# Antibody substitutions against a PTS transporter subunit

The antibody Fv in this design run covers a largely helical surface, mixing charged and nonpolar side chains, on subunit IIA of a Metabacillus PTS lactose/cellobiose transporter. Nothing here is measured: every structure and binding effect comes from a model.

Target: MVQEKRRIKIVQDLELIPFQIISEVGAARSSFMEALMHGRKGEYAEAKEKVLEAQAYLSAGHKVHAGLVQKEAAGEEVKVTLLMVHAEDLMITTETMGEMVKEMIHMYKEFRRS

Starting antibody: VH: QVQLQESGPGLVAPSQSLSITCTVSGFSLTSYDVNWVRQPPGKGLEWLGMIGEDGAASYNSALKSRLSISKDNSKSQVFLKMNSLHTDDTARYYCARDFRGSLDYWGQGTTVTVSS VL: DIVLTQSPASLSASVGETVTITCRASGNVFSNLAWYQQKQGKSPQLLVYYADNLLDGVPSRFSGSGSGTQYSLKINSLQPDDFGSYYCQHNYLLLATFGGGTKLEIK

The two are predicted to dock like this:
């Protein structure tokens, strides 16, 4: 069983929340690109490990985001800034990127003779 | 070795409150989230909620008004409280360790019967 | 909330057969989907996480696949020990939901 490699420290300051999300999502995007590099080289076990690492970073970003959603649901005013919109966009586009990376690795496997 | 064990009251009257304790060993509550799941007799699994390593809890939206999840990291215990019980809250209640959003170790479960 | 619809709800099969159980999500869960086995009278056990990653110790005749809103669990060459109930579960956005379950019975 693969044990979780990373625990996330959830920031409490609302001004820092978008930066934390962007940081976690950025790490996920980097890991997805590393997975593609491994897939291109035929290193499929390493590619799978990097996909799981990227998913762990995405999960950390979602935990930070969930804290904000909980504050809003509790009646706290949460200001929507352009930076927050950017953080949300990065989160969703990275989820889509992950699905595409998984398919591209699968395609590398299918197009190469083993 | 990772273990979880639930301890609950067995039989509870309607309109009363349910309290169940999950005692964990082989891992730290500061490193892993723990989830609660129940299963009524002959029925499927229903997620109740979870508590994160940081102490923040999330709940099933349909049950949120009646649920409270808390923990004591030093005692390796997670607590589930459910208020205003109905007979259809009769179920086996499980706690389970969270591994990347999936539940890799489960307790044996404890049966709670809500009956007058 | 994302709803998971499993099919079939029940299935009869013989030892040695190959079966496929499907799980459809009402919205994209981006591979944040797990599969569990529950044998009669026992706690559920994790089989597959993140859609297609088999938990160590689970026999290789089990496999998960899918993406987006459509996911499957395949069991090749059924063994007597494989009969029981199977559940899918998503955990996207730190909210979890189980599918309704699939009861796999011996024919």
């Amino acid at each position: 069983m693969v044990q979780e490699k990373r625990r996330i420290k959830i920031v409490q300051d609302l001004e820092l929340i978008p930066f934390q999300i962007i940081s976690e999502v950025g790490a996920a995007r980097s890991s997805f690109m590393e997975a593609l590099m491994h897939g291109r080289k035929g290193e499929y076990a390493e590619a799978k490990e990097k996909v799981l690492e990227a998913q762990a970073y995405l999960s950390a970003g979602h935990k930070v985001h969930a804290g904000l959603v909980q504050k809003e649901a509790a009646g706290e005013e949460v200001k929507v800034t352009l930076l927050m919109v950017h953080a949300e966009d990065l989160m969703i586009t990275t989820e889509t990127m992950g699905e595409m990376v998984k398919e591209m690795i699968h395609m590398y496997k299918e197009f190469r003779r083993s | 070795q990772v273990q979880l064990q639930e301890s609950g009251p067995g039989l509870v009257a309607p309109s009363q409150s349910l309290s169940i304790t999950c005692t964990v060993s082989g891992f730290s509550l500061t490193s892993y989230d723990v989830n609660w799941v129940r299963q009524p007799p002959g029925k499927g699994l229903e997620w109740l909620g979870m508590i994160g390593e940081d102490g923040a809890a999330s709940y099933n939206s349909a049950l949120k008004s009646r649920l409270s999840i808390s923990k004591d990291n030093s005692k390796s215990q997670v607590f589930l409280k459910m208020n205003s019980l109905h007979t259809d809250d009769t179920a086996r209640y499980y706690c389970a360790r969270d591994f990347r959003g999936s539940l890799d170790y489960w307790g044996q479960g404890t049966t709670v019967t809500v009956s007058s | 909330d994302i709803v998971l619809t499993q099919s079939p709800a029940s299935l009869s099969a013989s030892v040695g057969e190959t079966v496929t159980i499907t799980c459809r999500a009402s919205g994209n869960v981006f591979s944040n989907l797990a599969w569990y086995q529950q044998k009669q009278g026992k706690s559920p056990q994790l089989l597959v996480y993140y859609a297609d990653n088999l938990l160590d110790g689970v026999p290789s005749r089990f496999s998960g696949s899918g993406s987006g809103t459509q996911y499957s669990l395949k069991i090749n060459s059924l063994q007597p020990d494989d009969f029981g109930s199977y559940y899918c579960q998503h955990n996207y956005l730190l909210l979890a939901t189980f599918g309704g379950g699939t009861k796999l019975e011996i024919k």

HC and LC mark the antibody's heavy and light chains, each numbered sequentially; unmarked residues are the target's. Each candidate is compared with the parent sequence, the best design so far.

## HC Arg100Tyr, LC Asp52Gly

HC Arg100 in CDR-H3 rests on Leu52 and hydrogen-bonds to its backbone, while LC Asp52 in CDR-L2 pairs with Lys102. Is the target bound less tightly after HC arginine 100 to tyrosine and LC aspartate 52 to glycine?

Yes, far less tightly, the model predicts. No reliable pose emerges, and either lost polar contact could be responsible.

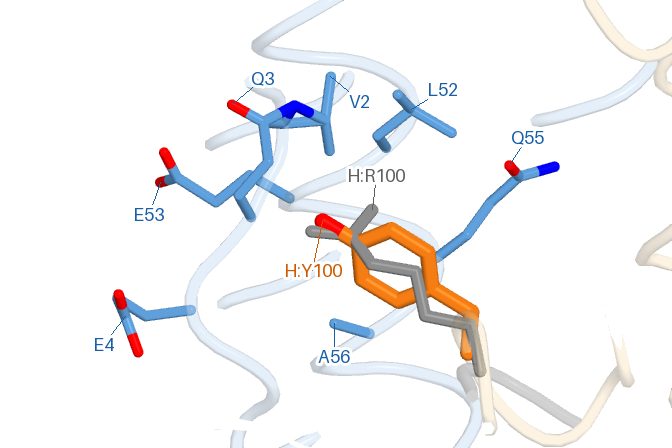
HC Arg100Tyr near Leu52 and Ala56, with the old side chain gray, the new orange and the target blue. These views use one predicted model apiece and draw its polar contacts as dashes; the discussion ignores those that don't recur across predictions.

## HC Ser58Gly, LC Leu93Asn

HC Ser58 in CDR-H2 grazes Gln70, and LC Leu93 in CDR-L3 grazes His62. What do HC serine 58 to glycine and LC leucine 93 to asparagine do to the interaction?

They greatly loosen it in the prediction, leaving placement uncertain. Such faint contacts do not explain the drop.

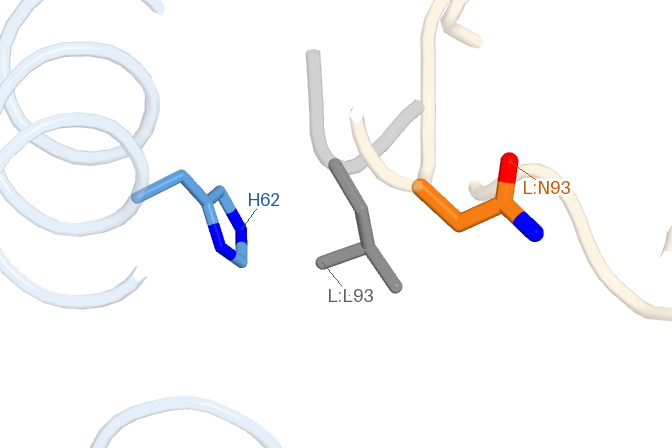
LC Leu93Asn near His62, overlaid on the parent's pose.

## HC Asp33Trp

HC Asp33 in CDR-H1 forms a salt bridge with Lys63. Can I order HC aspartate 33 to tryptophan without worrying about losing binding?

No, predicted binding drops. The ring lies against Ile8 and Lys63, and CDR-H2 gains contacts with Ile8 and Ile10, but these apparently cannot replace the charge pair.

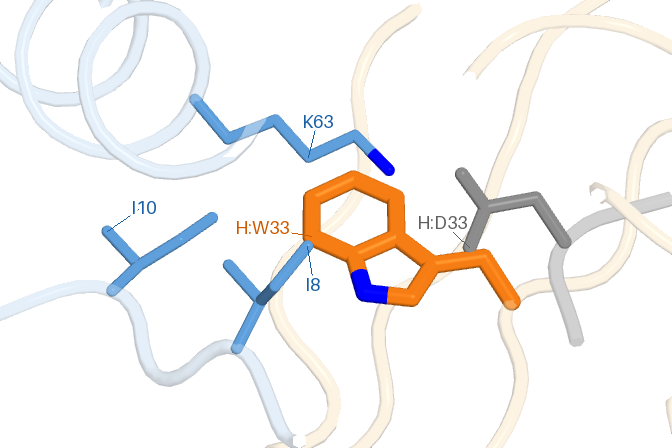
HC Asp33Trp with Ile8, Ile10 and Lys63.

## LC Phe30Tyr

LC Phe30 in CDR-L1 leans on Glu95 and Glu99. Does LC phenylalanine 30 to tyrosine cost any binding?

Yes, much predicted binding is lost, along with any dependable pose. The contacts do not reveal why one hydroxyl matters so much.

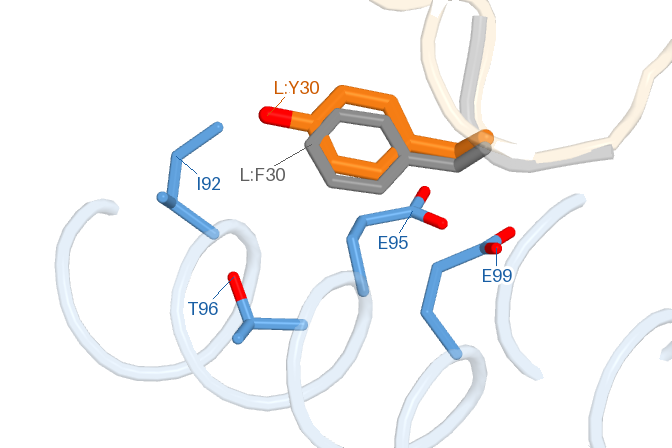
LC Phe30Tyr near Glu95 and Glu99, overlaid on the parent's pose.

## HC Asp33Tyr, HC Asp104Val

HC Asp33 pairs with Lys63, while HC Asp104 in CDR-H3 makes no lasting target contact. Does the grip weaken after HC aspartate 33 to tyrosine and aspartate 104 to valine?

Yes, it is predicted to be far weaker, with no settled pose. Removing Lys63's partner is a plausible cause, though the valine may contribute.

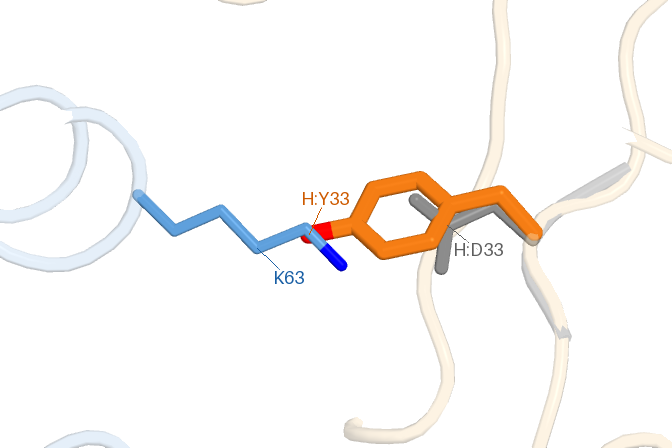
HC Asp33Tyr near Lys63, overlaid on the parent's pose.

## HC Gly52Leu, HC Phe99Met

Neither HC Gly52 in CDR-H2 nor HC Phe99 in CDR-H3 touches the target consistently. How do HC glycine 52 to leucine and phenylalanine 99 to methionine affect the interaction?

They tighten it in the model, and both enter the parent sequence. The leucine brushes Lys63, the methionine meets Glu4, and HC Arg100 shifts its packing from Leu52 to Ala56. Added nonpolar contact may help, but neither substitution can be credited alone.

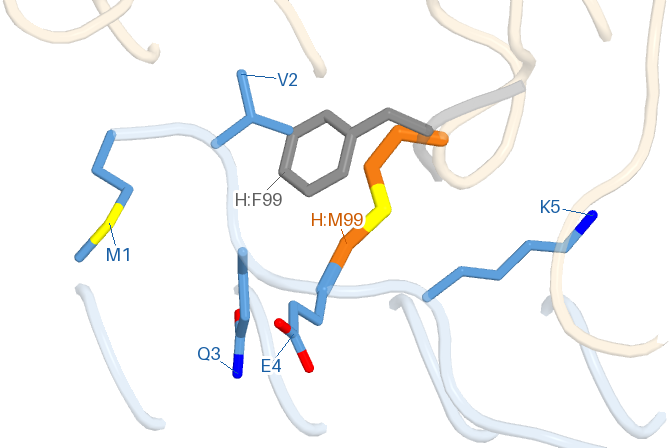
HC Phe99Met beside Met1 through Lys5.

## HC Asp54Asn, HC Ser58Asn, LC Leu94Gly

In CDR-H2, HC Asp54 touches Ile10 and HC Ser58 now has no stable contact; LC Leu94 in CDR-L3 covers Lys63 and Ala66. Can I safely order HC aspartate 54 to asparagine, HC serine 58 to asparagine and LC leucine 94 to glycine?

Yes, binding is expected to improve, and all three are kept. The pose shifts: HC Asn58 hydrogen-bonds to the backbone of Lys63 and Gly67, HC Asn54 grazes Gln20, and HC Met50 and HC Leu52 settle against Lys63. The glycine, now barely in contact, may make room for this fit.

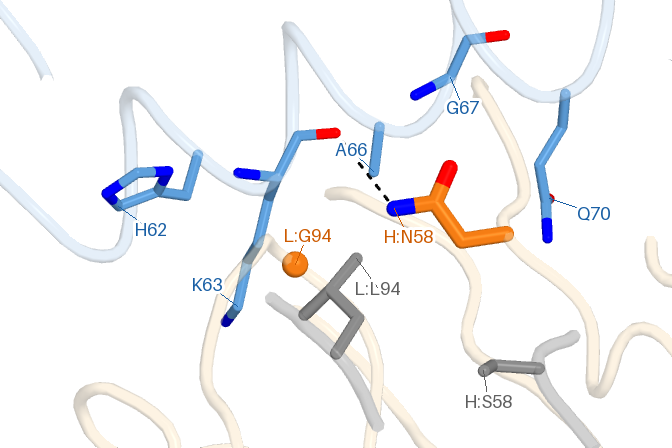
LC Leu94Gly and HC Ser58Asn with Lys63, Ala66 and Gly67.

## LC Phe30Lys

LC Phe30 still lies against Glu95 and Glu99. Do we give up any binding with LC phenylalanine 30 to lysine?

No, predicted binding rises, and the lysine joins the parent sequence. It forms a salt bridge with Glu95, suggesting that this acidic patch prefers a positive charge to a ring. Elsewhere, HC Leu52 reaches Val64, HC Asn54 hydrogen-bonds to Gln20, and HC Arg100 pairs with Glu49.

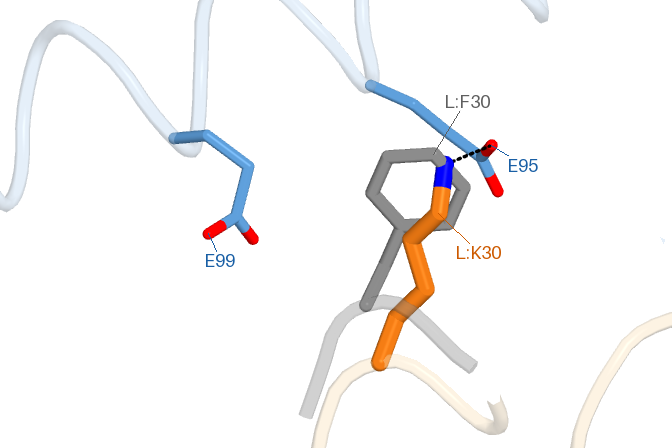
LC Phe30Lys with Glu95 and Glu99.

## HC Asp33Tyr

HC Asp33 retains its salt bridge to Lys63. Is the target held less tightly after HC aspartate 33 to tyrosine alone?

Yes, far less tightly in the prediction. Like tryptophan, tyrosine touches Lys63 without balancing its charge, which points to the carboxylate as the important feature.

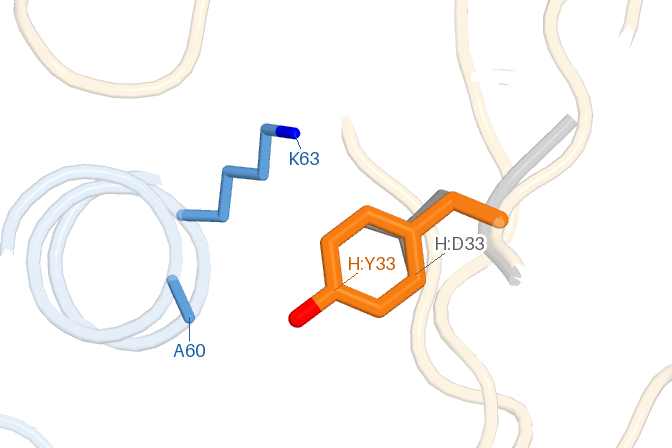
HC Asp33Tyr with Ala60 and Lys63.

## HC Arg100Glu, LC Leu93Asp

HC Arg100 pairs with Glu49 and rests on Ala56, while LC Leu93 contacts His62. What happens to the interaction with HC arginine 100 to glutamate and LC leucine 93 to aspartate?

The modelled interaction loosens. The glutamate keeps Ala56 but loses the salt bridge, and the aspartate only skims His62 and Ala66. Repulsion from Glu49 and Glu53 may contribute.

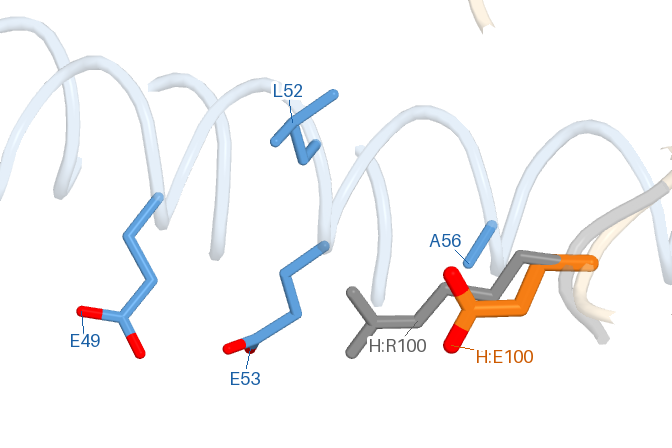
HC Arg100Glu with Glu49, Glu53 and Ala56.

## HC Asp98Gly, HC Arg100Lys, LC Asn53Ile

In CDR-H3, HC Asp98 pairs with Lys63 and HC Arg100 with Glu49; LC Asn53 in CDR-L2 hydrogen-bonds to Lys48 and touches Leu52. Can I order HC aspartate 98 to glycine, HC arginine 100 to lysine and LC asparagine 53 to isoleucine without risking binding?

No, binding is expected to fall. The glycine loses contact, the lysine merely brushes Ala56, and the isoleucine keeps only Leu52. HC Glu53 picks up Lys63, apparently too little to offset the lost polar links.

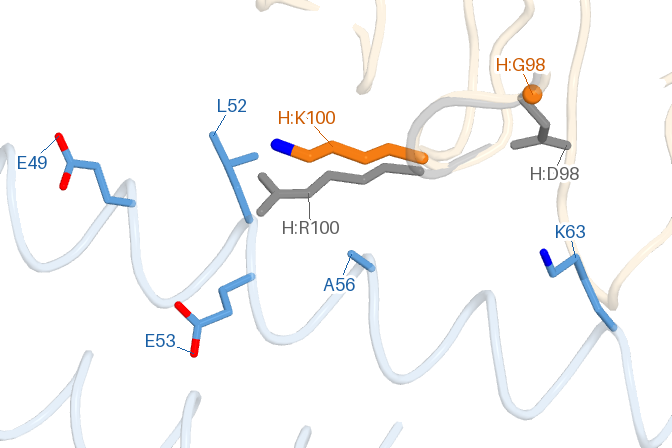
HC Arg100Lys and HC Asp98Gly with Glu49, Ala56 and Lys63.

## HC Asn54Leu, HC Asn58Tyr

HC Asn54 hydrogen-bonds to Gln20, and HC Asn58 to the backbone of Lys63 and Gly67. Do HC asparagine 54 to leucine and asparagine 58 to tyrosine cost binding?

Yes, the predicted loss is large. The pose moves and the leucine loses contact. The tyrosine spreads over Ala66, Gly67 and Gln70, but bonds only to Lys63's backbone. Bulk seems a poor trade for the amides' hydrogen bonds.

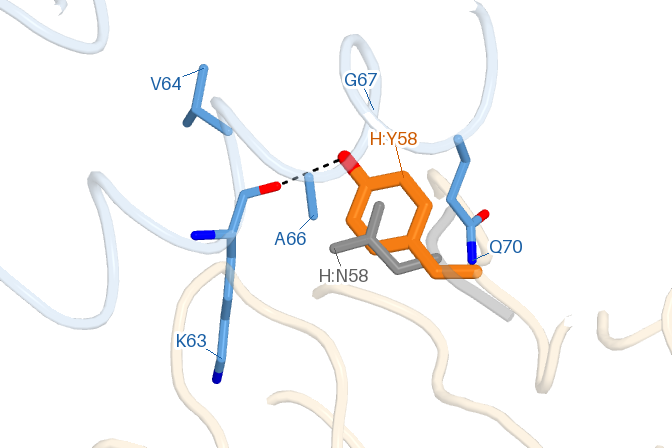
HC Asn58Tyr with Lys63, Ala66, Gly67 and Gln70.

## HC Asp33Asn, LC Tyr92Asp, LC Leu93Tyr

HC Asp33 pairs with Lys63; in CDR-L3, LC Tyr92 hydrogen-bonds to Glu95 and LC Leu93 contacts His62. Is binding weaker after HC aspartate 33 to asparagine, LC tyrosine 92 to aspartate and LC leucine 93 to tyrosine?

Yes, it is computed to be far weaker, with no trustworthy pose. Neutralizing Lys63's partner and placing an acid near Glu95 could both hurt.

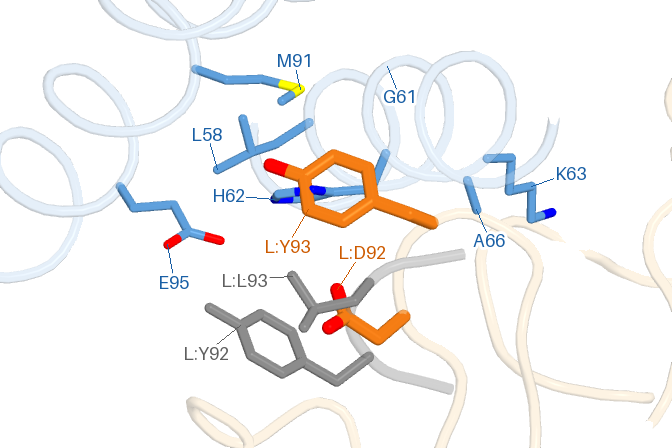
LC Leu93Tyr and LC Tyr92Asp near His62 and Glu95, overlaid on the parent's pose.

## HC Leu52Glu, HC Asn58Glu, LC Leu93Thr

HC Leu52 covers Lys63 and Val64, HC Asn58 bonds to the helix backbone, and LC Leu93 meets His62. What do HC leucine 52 to glutamate, HC asparagine 58 to glutamate and LC leucine 93 to threonine do to the interaction?

They loosen it sharply in the model, which cannot place the antibody reliably. Carboxylates probably suit neither nonpolar Val64 nor backbone carbonyls, to which they cannot donate hydrogen bonds.

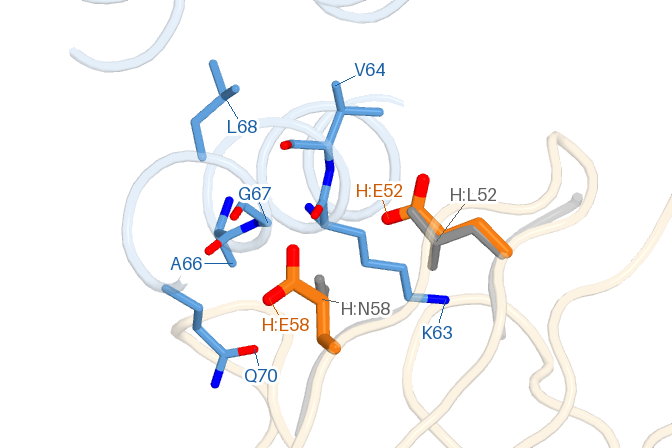
HC Asn58Glu and HC Leu52Glu near Lys63, Val64 and Gly67, overlaid on the parent's pose.

## LC Leu93Asn

LC Leu93 rests on His62. Can I order LC leucine 93 to asparagine alone without worrying about binding?

Yes, predicted binding holds about steady, though the parent sequence stays unchanged. The asparagine skims His62 and Ala66, and HC Arg100 loses its Glu49 salt bridge, suggesting that neither the leucine nor that bridge is essential.

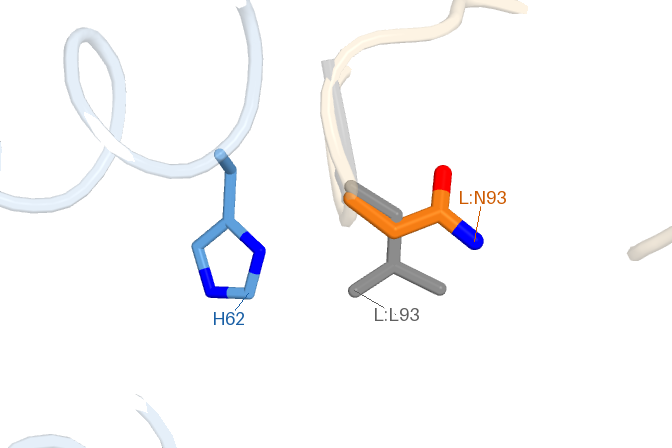
LC Leu93Asn beside His62.

## LC Tyr50Lys

LC Tyr50 in CDR-L2 lies across Leu52 and Gln55 and hydrogen-bonds to Ala56's backbone. Does LC tyrosine 50 to lysine cost any binding?

Yes, predicted binding falls. Lysine keeps only the Leu52 contact, probably because a slender chain cannot replace the broad ring and its hydroxyl.

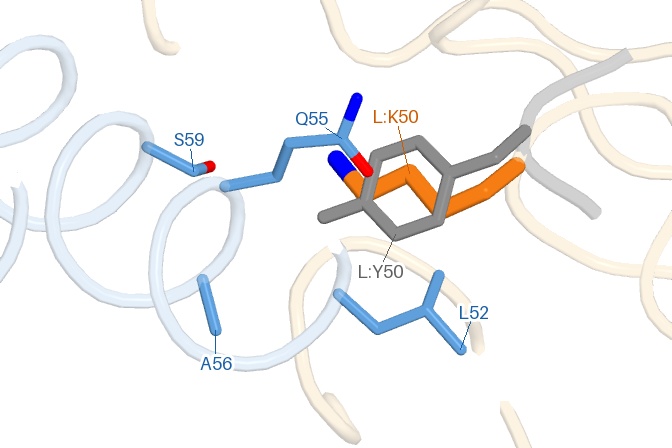
LC Tyr50Lys with Leu52, Gln55 and Ala56.

## What this target wants

The best design carries HC Leu52, HC Asn54, HC Asn58, HC Met99, LC Lys30 and LC Gly94. It is predicted to bind far better than the start, with a confidently modelled interface.

Final antibody: VH: QVQLQESGPGLVAPSQSLSITCTVSGFSLTSYDVNWVRQPPGKGLEWLGMILENGAANYNSALKSRLSISKDNSKSQVFLKMNSLHTDDTARYYCARDMRGSLDYWGQGTTVTVSS VL: DIVLTQSPASLSASVGETVTITCRASGNVKSNLAWYQQKQGKSPQLLVYYADNLLDGVPSRFSGSGSGTQYSLKINSLQPDDFGSYYCQHNYLGLATFGGGTKLEIK

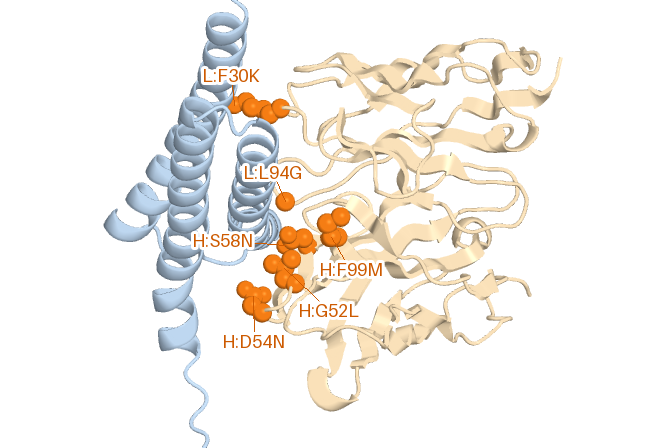
The final complex, with the target pale blue, the antibody pale orange and changed side chains as orange spheres.

The predictions favor surrounding Lys63 with acids at HC 33 and HC 98 and nonpolar side chains at HC 50 and HC 52. They favor lysine at LC 30 facing Glu95, and tyrosine at LC 50 over Leu52 and Gln55. Asparagines at HC 54 and HC 58, arginine at HC 100 and tyrosine at LC 92 also look worth keeping, although each was changed only in combination. LC 93 tolerates asparagine.

The predictions disfavor aromatics at HC 33, tyrosine at LC 30 and lysine at LC 50. Less certainly, they argue against acids facing the target's glutamates or helix backbone, and against swapping the CDR-H2 amides for bulkier groups.